The site considered here asks a binder to solve two chemical problems together. A stretch of loop presents hydrophobic side chains, which favor burial, right beside charged side chains and backbone groups, which need polar partners once water is displaced. The target is proteinase inhibitor I13 from Eucalypteae, and the binder is an 82-residue minibinder.

Target sequence: MGDITKHPYPPCYNGRLCDSRECCFDSKDRVRVEWPELVGQNGEKAKAVIEKDNAYVTVILIRVKKEIGFTDFCCNRVYVWIDEKGNVFQMPLVG

Starting binder: LSLRERVLSIAKIVFYKLRKKYSEDKAYELMYYFASLLDRMGLSNQVINFDGVDDNPSEDDYPSEAVEIAKYYLKKIEKMVQ

This is the structural model for those sequences.
């Protein structure tokens, strides 16, 4: 957790110093943390867009009703829930 | 077995027991309580997959250790939803 230039927020399993999405938002860095326009789009395309827009995150695709993610809070993670057609089910958010 | 493989085995038992008691949709919803109990285990870059859980599974299909751990989590989940 010493390299703030690569991960400005704590990683999800390396010491949980951030318990809310507000901790991941830094007005000075202006990194993108939500993608409402991606709802309904193809999940793999959404992953590419998100990871290009925010270099600090990894997208994890999650199939609705087949998989679940974890409930901790991670500033370097974006869950993208996809429906059975592979389309984004709900707004992707950092966390 | 890795930590992930052990957790997936336990998750499948928890899921099928919840599905048997309630419904598939309710079991899916309740699995998020199961996930909340695992937050500090270093699995945050993974997903919990419970595809292919048999329609009528037997406890004998799973290691007895995993069955006992699953029963522990089932009790905790039921307490959380009351």
């Amino acid at each position: 957790m010493g390299d703030i230039t690569k991960h400005p927020y704590p990683p999800c399993y390396n010491g949980r110093l951030c318990d809310s999405r507000e901790c991941c938002f830094d007005s000075k860095d202006r990194v993108r943390v939500e993608w409402p326009e991606l709802v309904g789009q193809n999940g793999e395309k959404a992953k590419a867009v998100i990871e290009k827009d925010n270099a600090y995150v990894t997208v994890i695709l999650i199939r609705v009703k087949k998989e679940i993610g974890f409930t901790d809070f991670c500033c370097n993670r974006v869950y993208v829930w996809i429906d059975e057609k592979g389309n984004v089910f709900q707004m992707p958010l950092v966390g | 077995l890795s930590l992930r493989e052990r957790v997936l085995s336990i998750a499948k038992i928890v899921f099928y027991k919840l599905r048997k008691k309630y419904s598939e949709d309710k079991a899916y919803e309740l699995m998020y309580y199961f996930a909340s109990l695992l937050d500090r285990m270093g699995l945050s870059n993974q997903v919990i997959n419970f595809d292919g859980v048999d329609d009528n599974p037997s406890e004998d299909d799973y290691p007895s250790e995993a069955v006992e751990i699953a029963k522990y989590y089932l009790k905790k989940i039921e307490k959380m939803v009351q």

The target loop runs from K65 to D72, with hydrophobic I68 and F70 between its charged ends. The binder meets it with its second helix and the loop that follows, which includes binder residues 39 to 51. All structures and binding effects here are predictions from scoring modelled interfaces, not measurements. Each candidate carries one or more mutations in the binder and is compared with the incumbent, the best design so far.

## Candidate 1: position 46

Q46→M scores above the starting design. The glutamine only grazes target I60, F70 and Y79, whereas methionine packs against F70. A flexible, nonpolar side chain probably suits that aromatic ring better than an amide does. Binder F50 loses its packing on target K66 and E67, but the balance is favorable, and M46 is carried forward in the new incumbent.

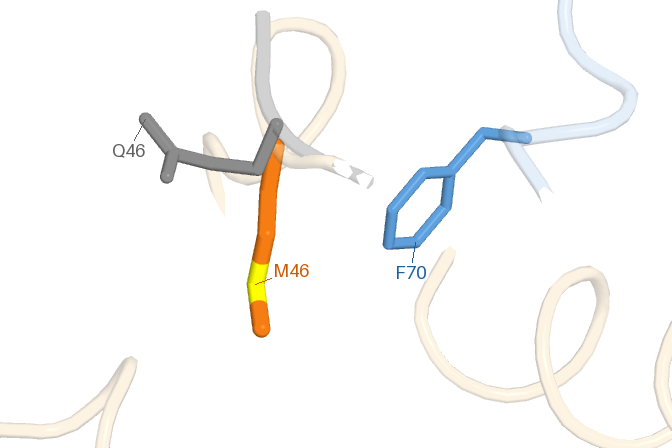
Q46→M beside target F70, with the old side chain in gray, the new one in orange and target residues in blue. The close-ups each come from a single predicted structure, whose polar contacts are dashed; the text follows the consensus of the predictions, so the two can differ.

## Candidate 2: position 44

S44→Y scores below the incumbent. Serine packs on target C12 and hydrogen-bonds to target D72, while its backbone bonds to target R77. Tyrosine keeps the C12 and R77 contacts and reaches target C74, but gives up the bond to D72. The added packing apparently does not repay the loss of a well-placed hydroxyl.

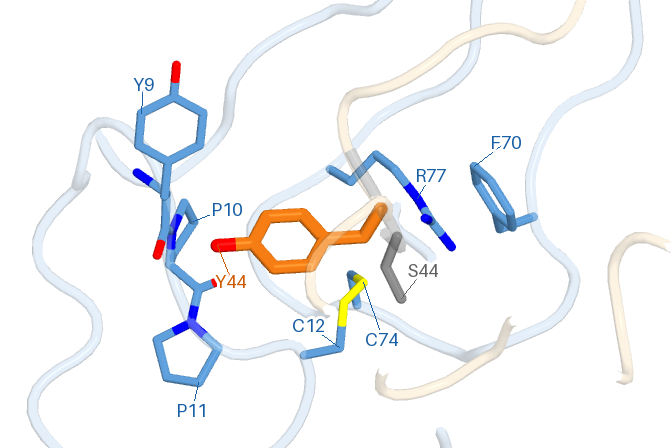
S44→Y among target residues including C12, C74 and R77.

## Candidate 3: positions 28, 43 and 44

Together, Y28→R, L43→I and S44→E are predicted to be very harmful. No reliable complex emerges, so only the old contacts can guide us. Binder Y28 engages target K65, L43 rests on target F70, and S44 bonds to target D72. Arginine near a lysine and glutamate near an aspartate could both be repelled, but the individual effects cannot be separated.

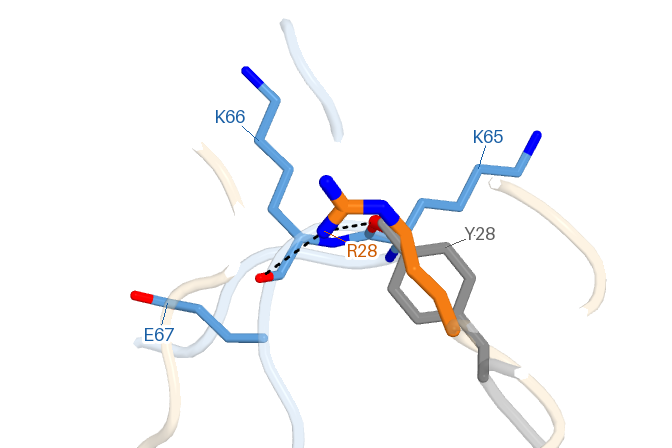
Y28→R near target K65, K66 and E67.

## Candidate 4: positions 25, 47 and 51

The candidate with D25→G, V47→A and D51→A scores far below the incumbent. Its placement on the target is uncertain. The mutations remove the carboxylates that form salt bridges with target K65 and R63, and trim the valine that lies against target E67. Any of these losses could contribute.

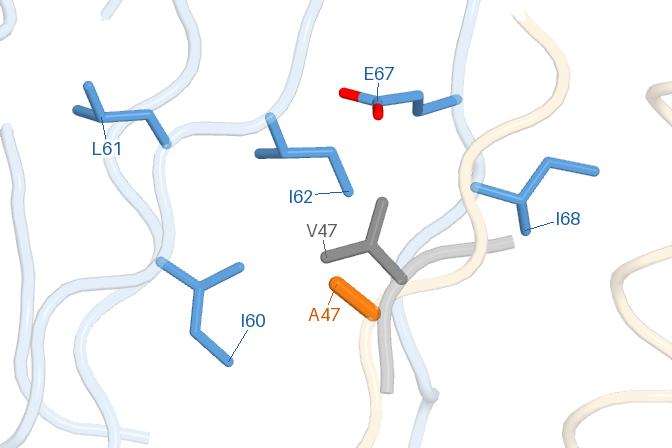
V47→A with target residues including I62, E67 and I68.

## Candidate 5: position 36

S36→A is predicted to be harmless, with essentially no change. Serine and alanine both merely brush target T71, so the hydroxyl seems to do little at this edge of the interface. The incumbent keeps S36.

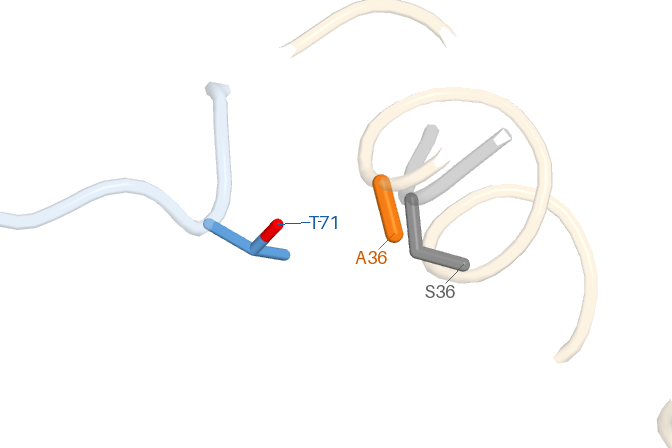
S36→A next to target T71.

## Candidate 6: position 28

With Y28→D, the design scores far below the incumbent. Tyrosine packs on target K65 and hydrogen-bonds to its backbone, while aspartate makes no lasting contact. An acid near a lysine looks attractive on paper, but this one is probably too short to replace the ring and its hydroxyl. New packing by binder M31 on target I68, and by binder F50 on target E67, does not compensate.

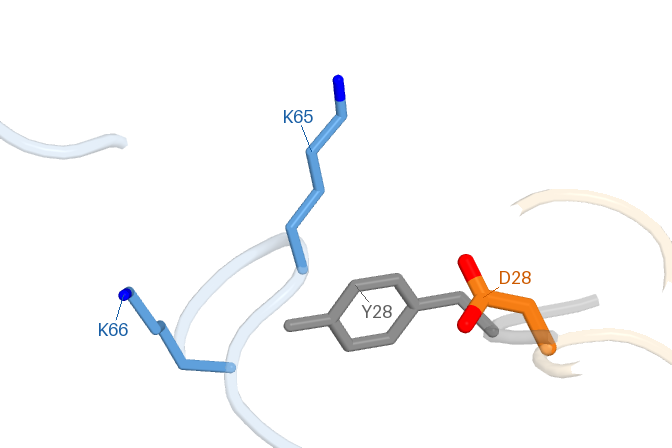
Y28→D near target K65 and K66.

## Candidate 7: position 35

A35→Y is predicted to be strongly harmful. The alanine sits against target F70, and with tyrosine the model finds no dependable binding arrangement. A large, rigid ring with a polar tip may not fit between the binder's helix and the target loop.

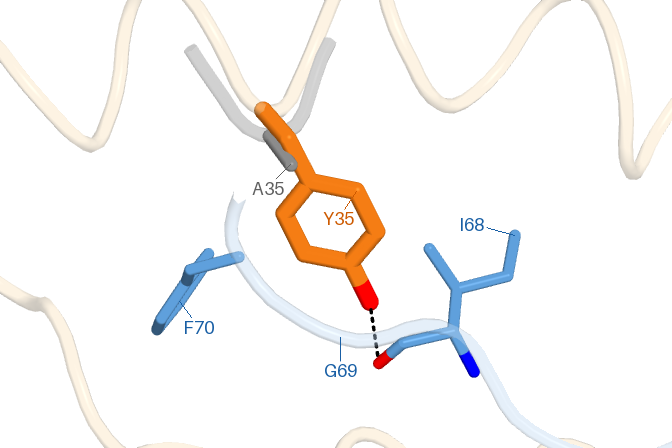
A35→Y facing target I68, G69 and F70.

## Candidate 8: positions 25, 40 and 51

D25→P, R40→K and D51→E together score below the incumbent. Glutamate preserves the salt bridge to target R63, and neither residue at binder position 40 holds a contact with the target. Proline loses the salt bridge to target K65 and may also strain the helix. That makes it the natural suspect, although it is not tested alone.

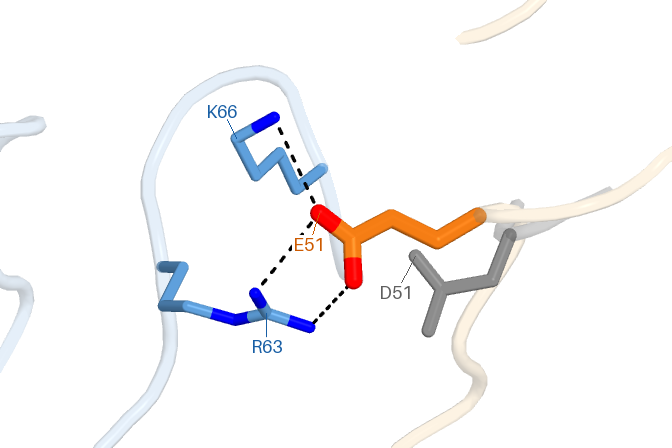
D51→E with target R63 and K66.

## Candidate 9: positions 43, 44 and 46

The prediction for L43→V, S44→Y and M46→K is a large harmful effect. The complex cannot be modelled with confidence. Binder L43 and M46 both cover target F70, so shortening one and charging the other plausibly weakens that cover. The tyrosine is already unfavorable by itself in candidate 2.

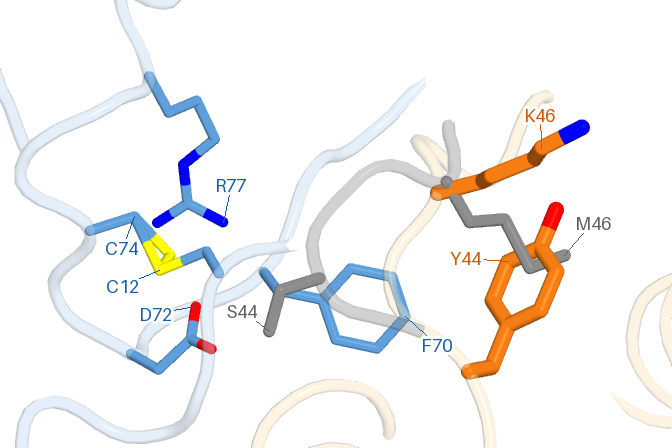
S44→Y and M46→K laid onto the earlier design's pose, near target C12, F70, D72, C74 and R77.

## Candidate 10: positions 32, 39 and 50

Combining Y32→L, D39→N and F50→Y gives a candidate that scores far below the incumbent. It has no trustworthy pose. Asparagine should relieve the like-charge pairing of binder D39 with target D72, but the other mutations alter two rings that pack on target I68. Whether neutralizing D39 alone would help remains open.

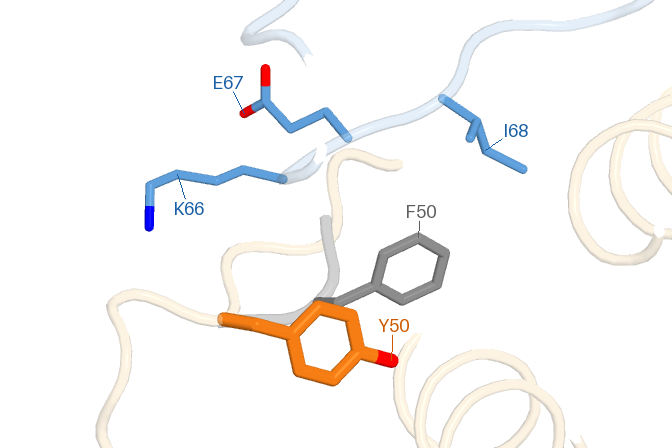
F50→Y laid onto the earlier design's pose, beside target K66, E67 and I68.

## Candidate 11: position 44

S44→K is predicted to be harmful. Lysine still touches target C12, but the hydrogen bond to target D72 and the backbone bond to target R77 both disappear. The opposite charge yields no salt bridge with D72. Since tyrosine loses the D72 bond too, this position seems to need a short hydrogen-bond donor.

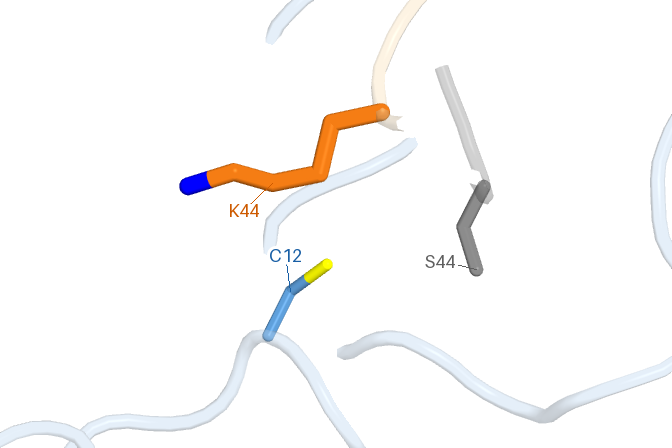
S44→K by target C12, with the old binder laid onto the new pose.

## Candidate 12: positions 28, 47 and 50

Y28→P, V47→I and F50→M leave the design scoring far below the incumbent. The way it would dock is unresolved. Proline removes the tyrosine's contacts with target K65 and can distort a helix. The milder substitutions affect packing on target E67 and I68, and their share of the loss is unknown.

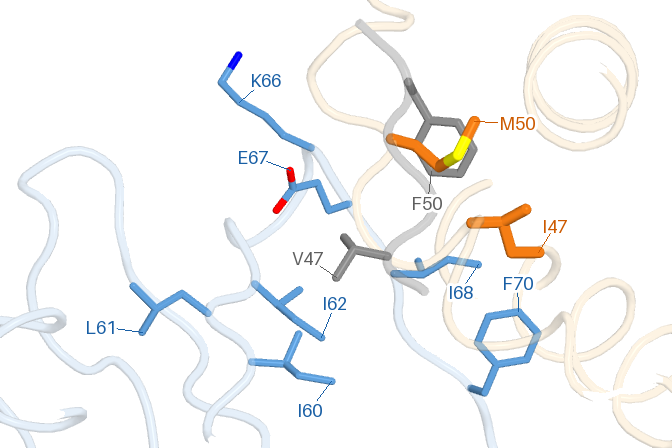
V47→I and F50→M laid onto the earlier design's pose, with target residues including I62, K66, E67 and I68.

## Candidate 13: positions 30, 35 and 50

L30→Y, A35→L and F50→L together score above the incumbent. Where alanine touches only target F70, L35 spans target I68, G69 and F70. L50 retains the packing on I68 and the backbone bond to target K66, while position 30 makes no steady contact before or after. Elsewhere, binder M31 gains packing on I68, and binder Y32 and N49 gain hydrogen bonds to the target's G69 backbone and R63, respectively. Binder I48 loses contact with F70.

Leucine, smaller and more adaptable than the tyrosine of candidate 7, may fill the space at position 35 without crowding it. No candidate isolates that effect, however. All three mutations pass into the new incumbent.

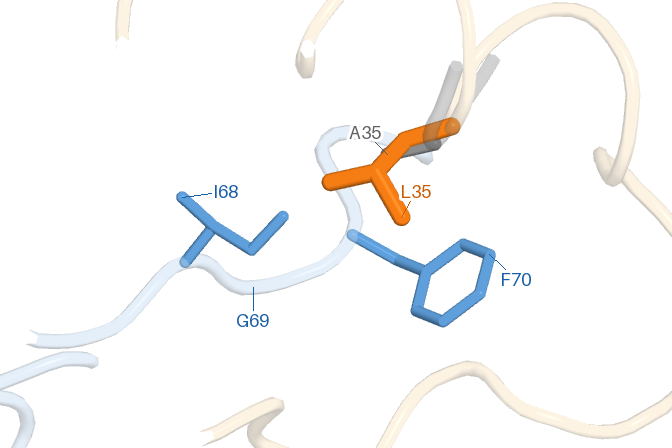
A35→L against target I68, G69 and F70.

## Candidate 14: position 38

L38→F scores far below the incumbent. Both side chains pack on target F70, so the contacts do not explain the drop. Shape may matter here, since a flat ring and a branched aliphatic chain fill space differently.

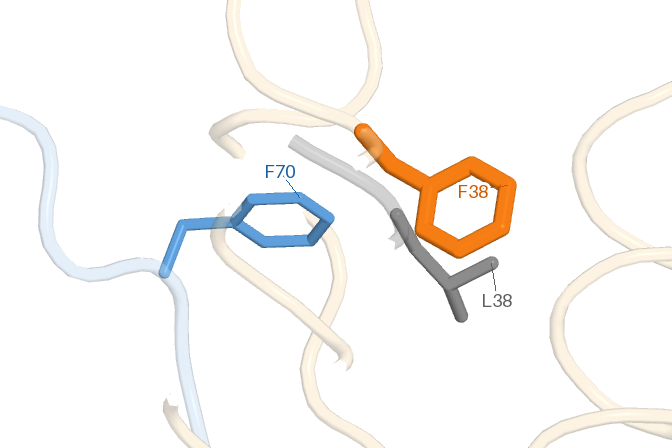
L38→F beside target F70.

## Candidate 15: position 47

For V47→R, the predicted effect is severely harmful. Valine packs on target I62 and E67, and the arginine variant has no convincing pose. Although E67 offers an opposite charge, a long, charged side chain probably cannot occupy the compact space next to I62.

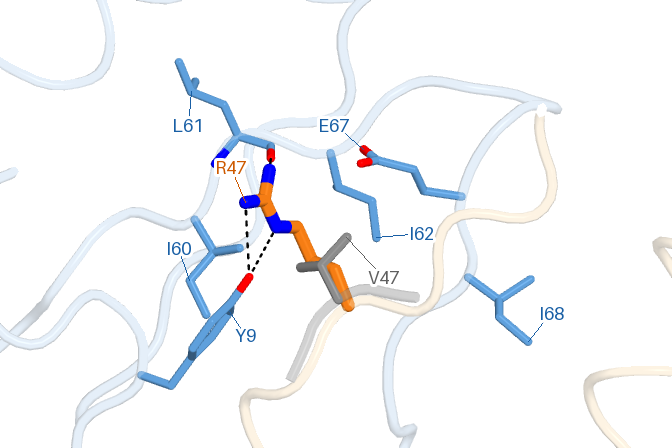
V47→R among target residues including I62, E67 and I68.

## Candidate 16: position 43

L43→K is predicted to be highly harmful. Leucine lies on target F70, but lysine keeps no stable contact with the target. Binder S44 also loses its packing on target C12, and a new bond from binder N45 to the backbone of target P10 does not offset this. The likely cause is the loss of nonpolar cover over F70.

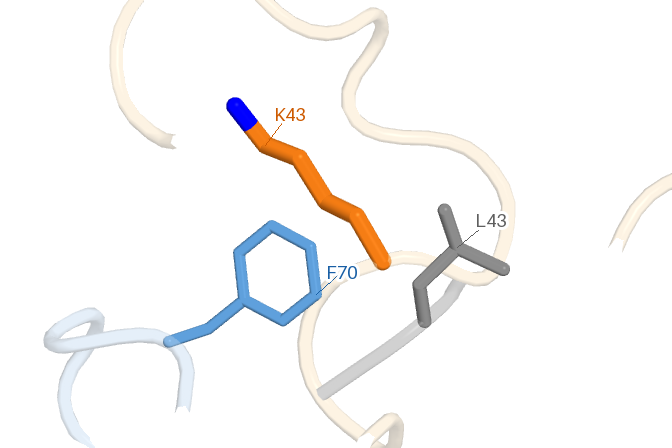
L43→K near target F70.

## Candidate 17: positions 28, 31 and 50

A candidate bearing Y28→Q, M31→E and L50→Y scores far below the incumbent. No well-defined complex is predicted. It replaces the ring that packs on target K65 and K66, and puts a charge and a polar-tipped ring where binder M31 and L50 contact target I68. Each is a plausible liability, but none is tested separately.

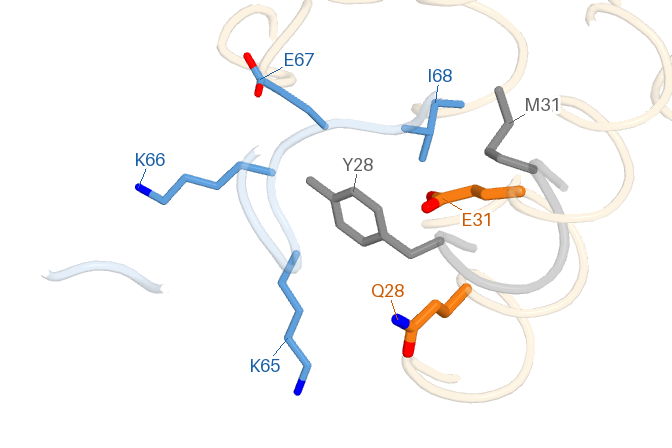
Y28→Q and M31→E laid onto the earlier design's pose, near target K65, K66, E67 and I68.

## Candidate 18: position 45

N45→R also scores far below the incumbent. Asparagine packs on target P10, whereas arginine lies against target Y9 and I60. The binder shifts, and its Y32 loses the hydrogen bond to the backbone of target G69. Accommodating the longer side chain seems to disturb the fit elsewhere.

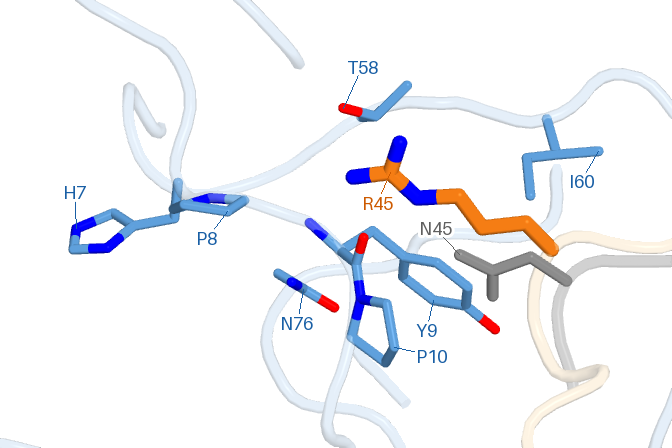
N45→R among target residues including Y9, P10 and I60.

## What the target favors

The best design is candidate 13, which carries L30→Y, A35→L, Q46→M and F50→L. It scores far above the start, and its interface is predicted with confidence.

Final binder: LSLRERVLSIAKIVFYKLRKKYSEDKAYEYMYYFLSLLDRMGLSNMVINLDGVDDNPSEDDYPSEAVEIAKYYLKKIEKMVQ

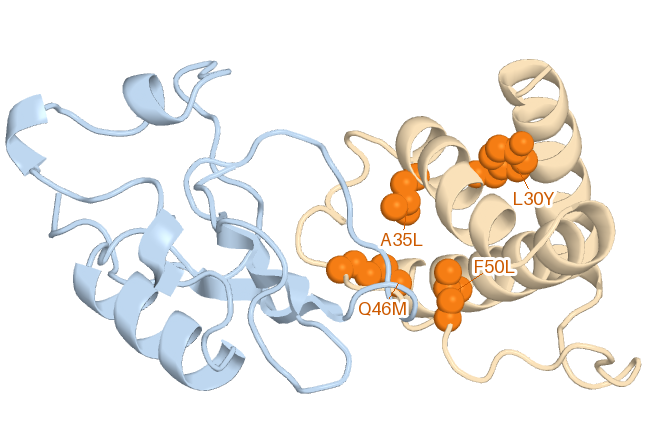
The final complex, with the target in pale blue, the binder in pale orange and the side chains that differ from the start as orange spheres.

The predictions favor nonpolar, mostly aliphatic cover over the target's two hydrophobic loop residues. Binder L35, L38, L43 and M46 surround target F70, while binder M31, Y32, L35, I48 and L50 pack on target I68. Compact binder V47 fits against target I62 and E67.

Around this core, the models favor polar groups of the right length. Binder Y28 supplies a ring and a hydrogen bond at target K65, and small S44 bonds to target D72. Binder D25 pairs with K65, though its value is never isolated. The backbone of binder residues 48, 50 and 51 bonds to that of target I68 and K66, and binder position 36 accepts serine or alanine.

The predictions argue against aromatic rings at binder positions 35 and 38, long side chains at 44, lysine at 43, arginine at 45 or 47, and giving up the tyrosine at 28. On this surface, a nearby opposite charge is not enough to justify replacing a side chain that already fits.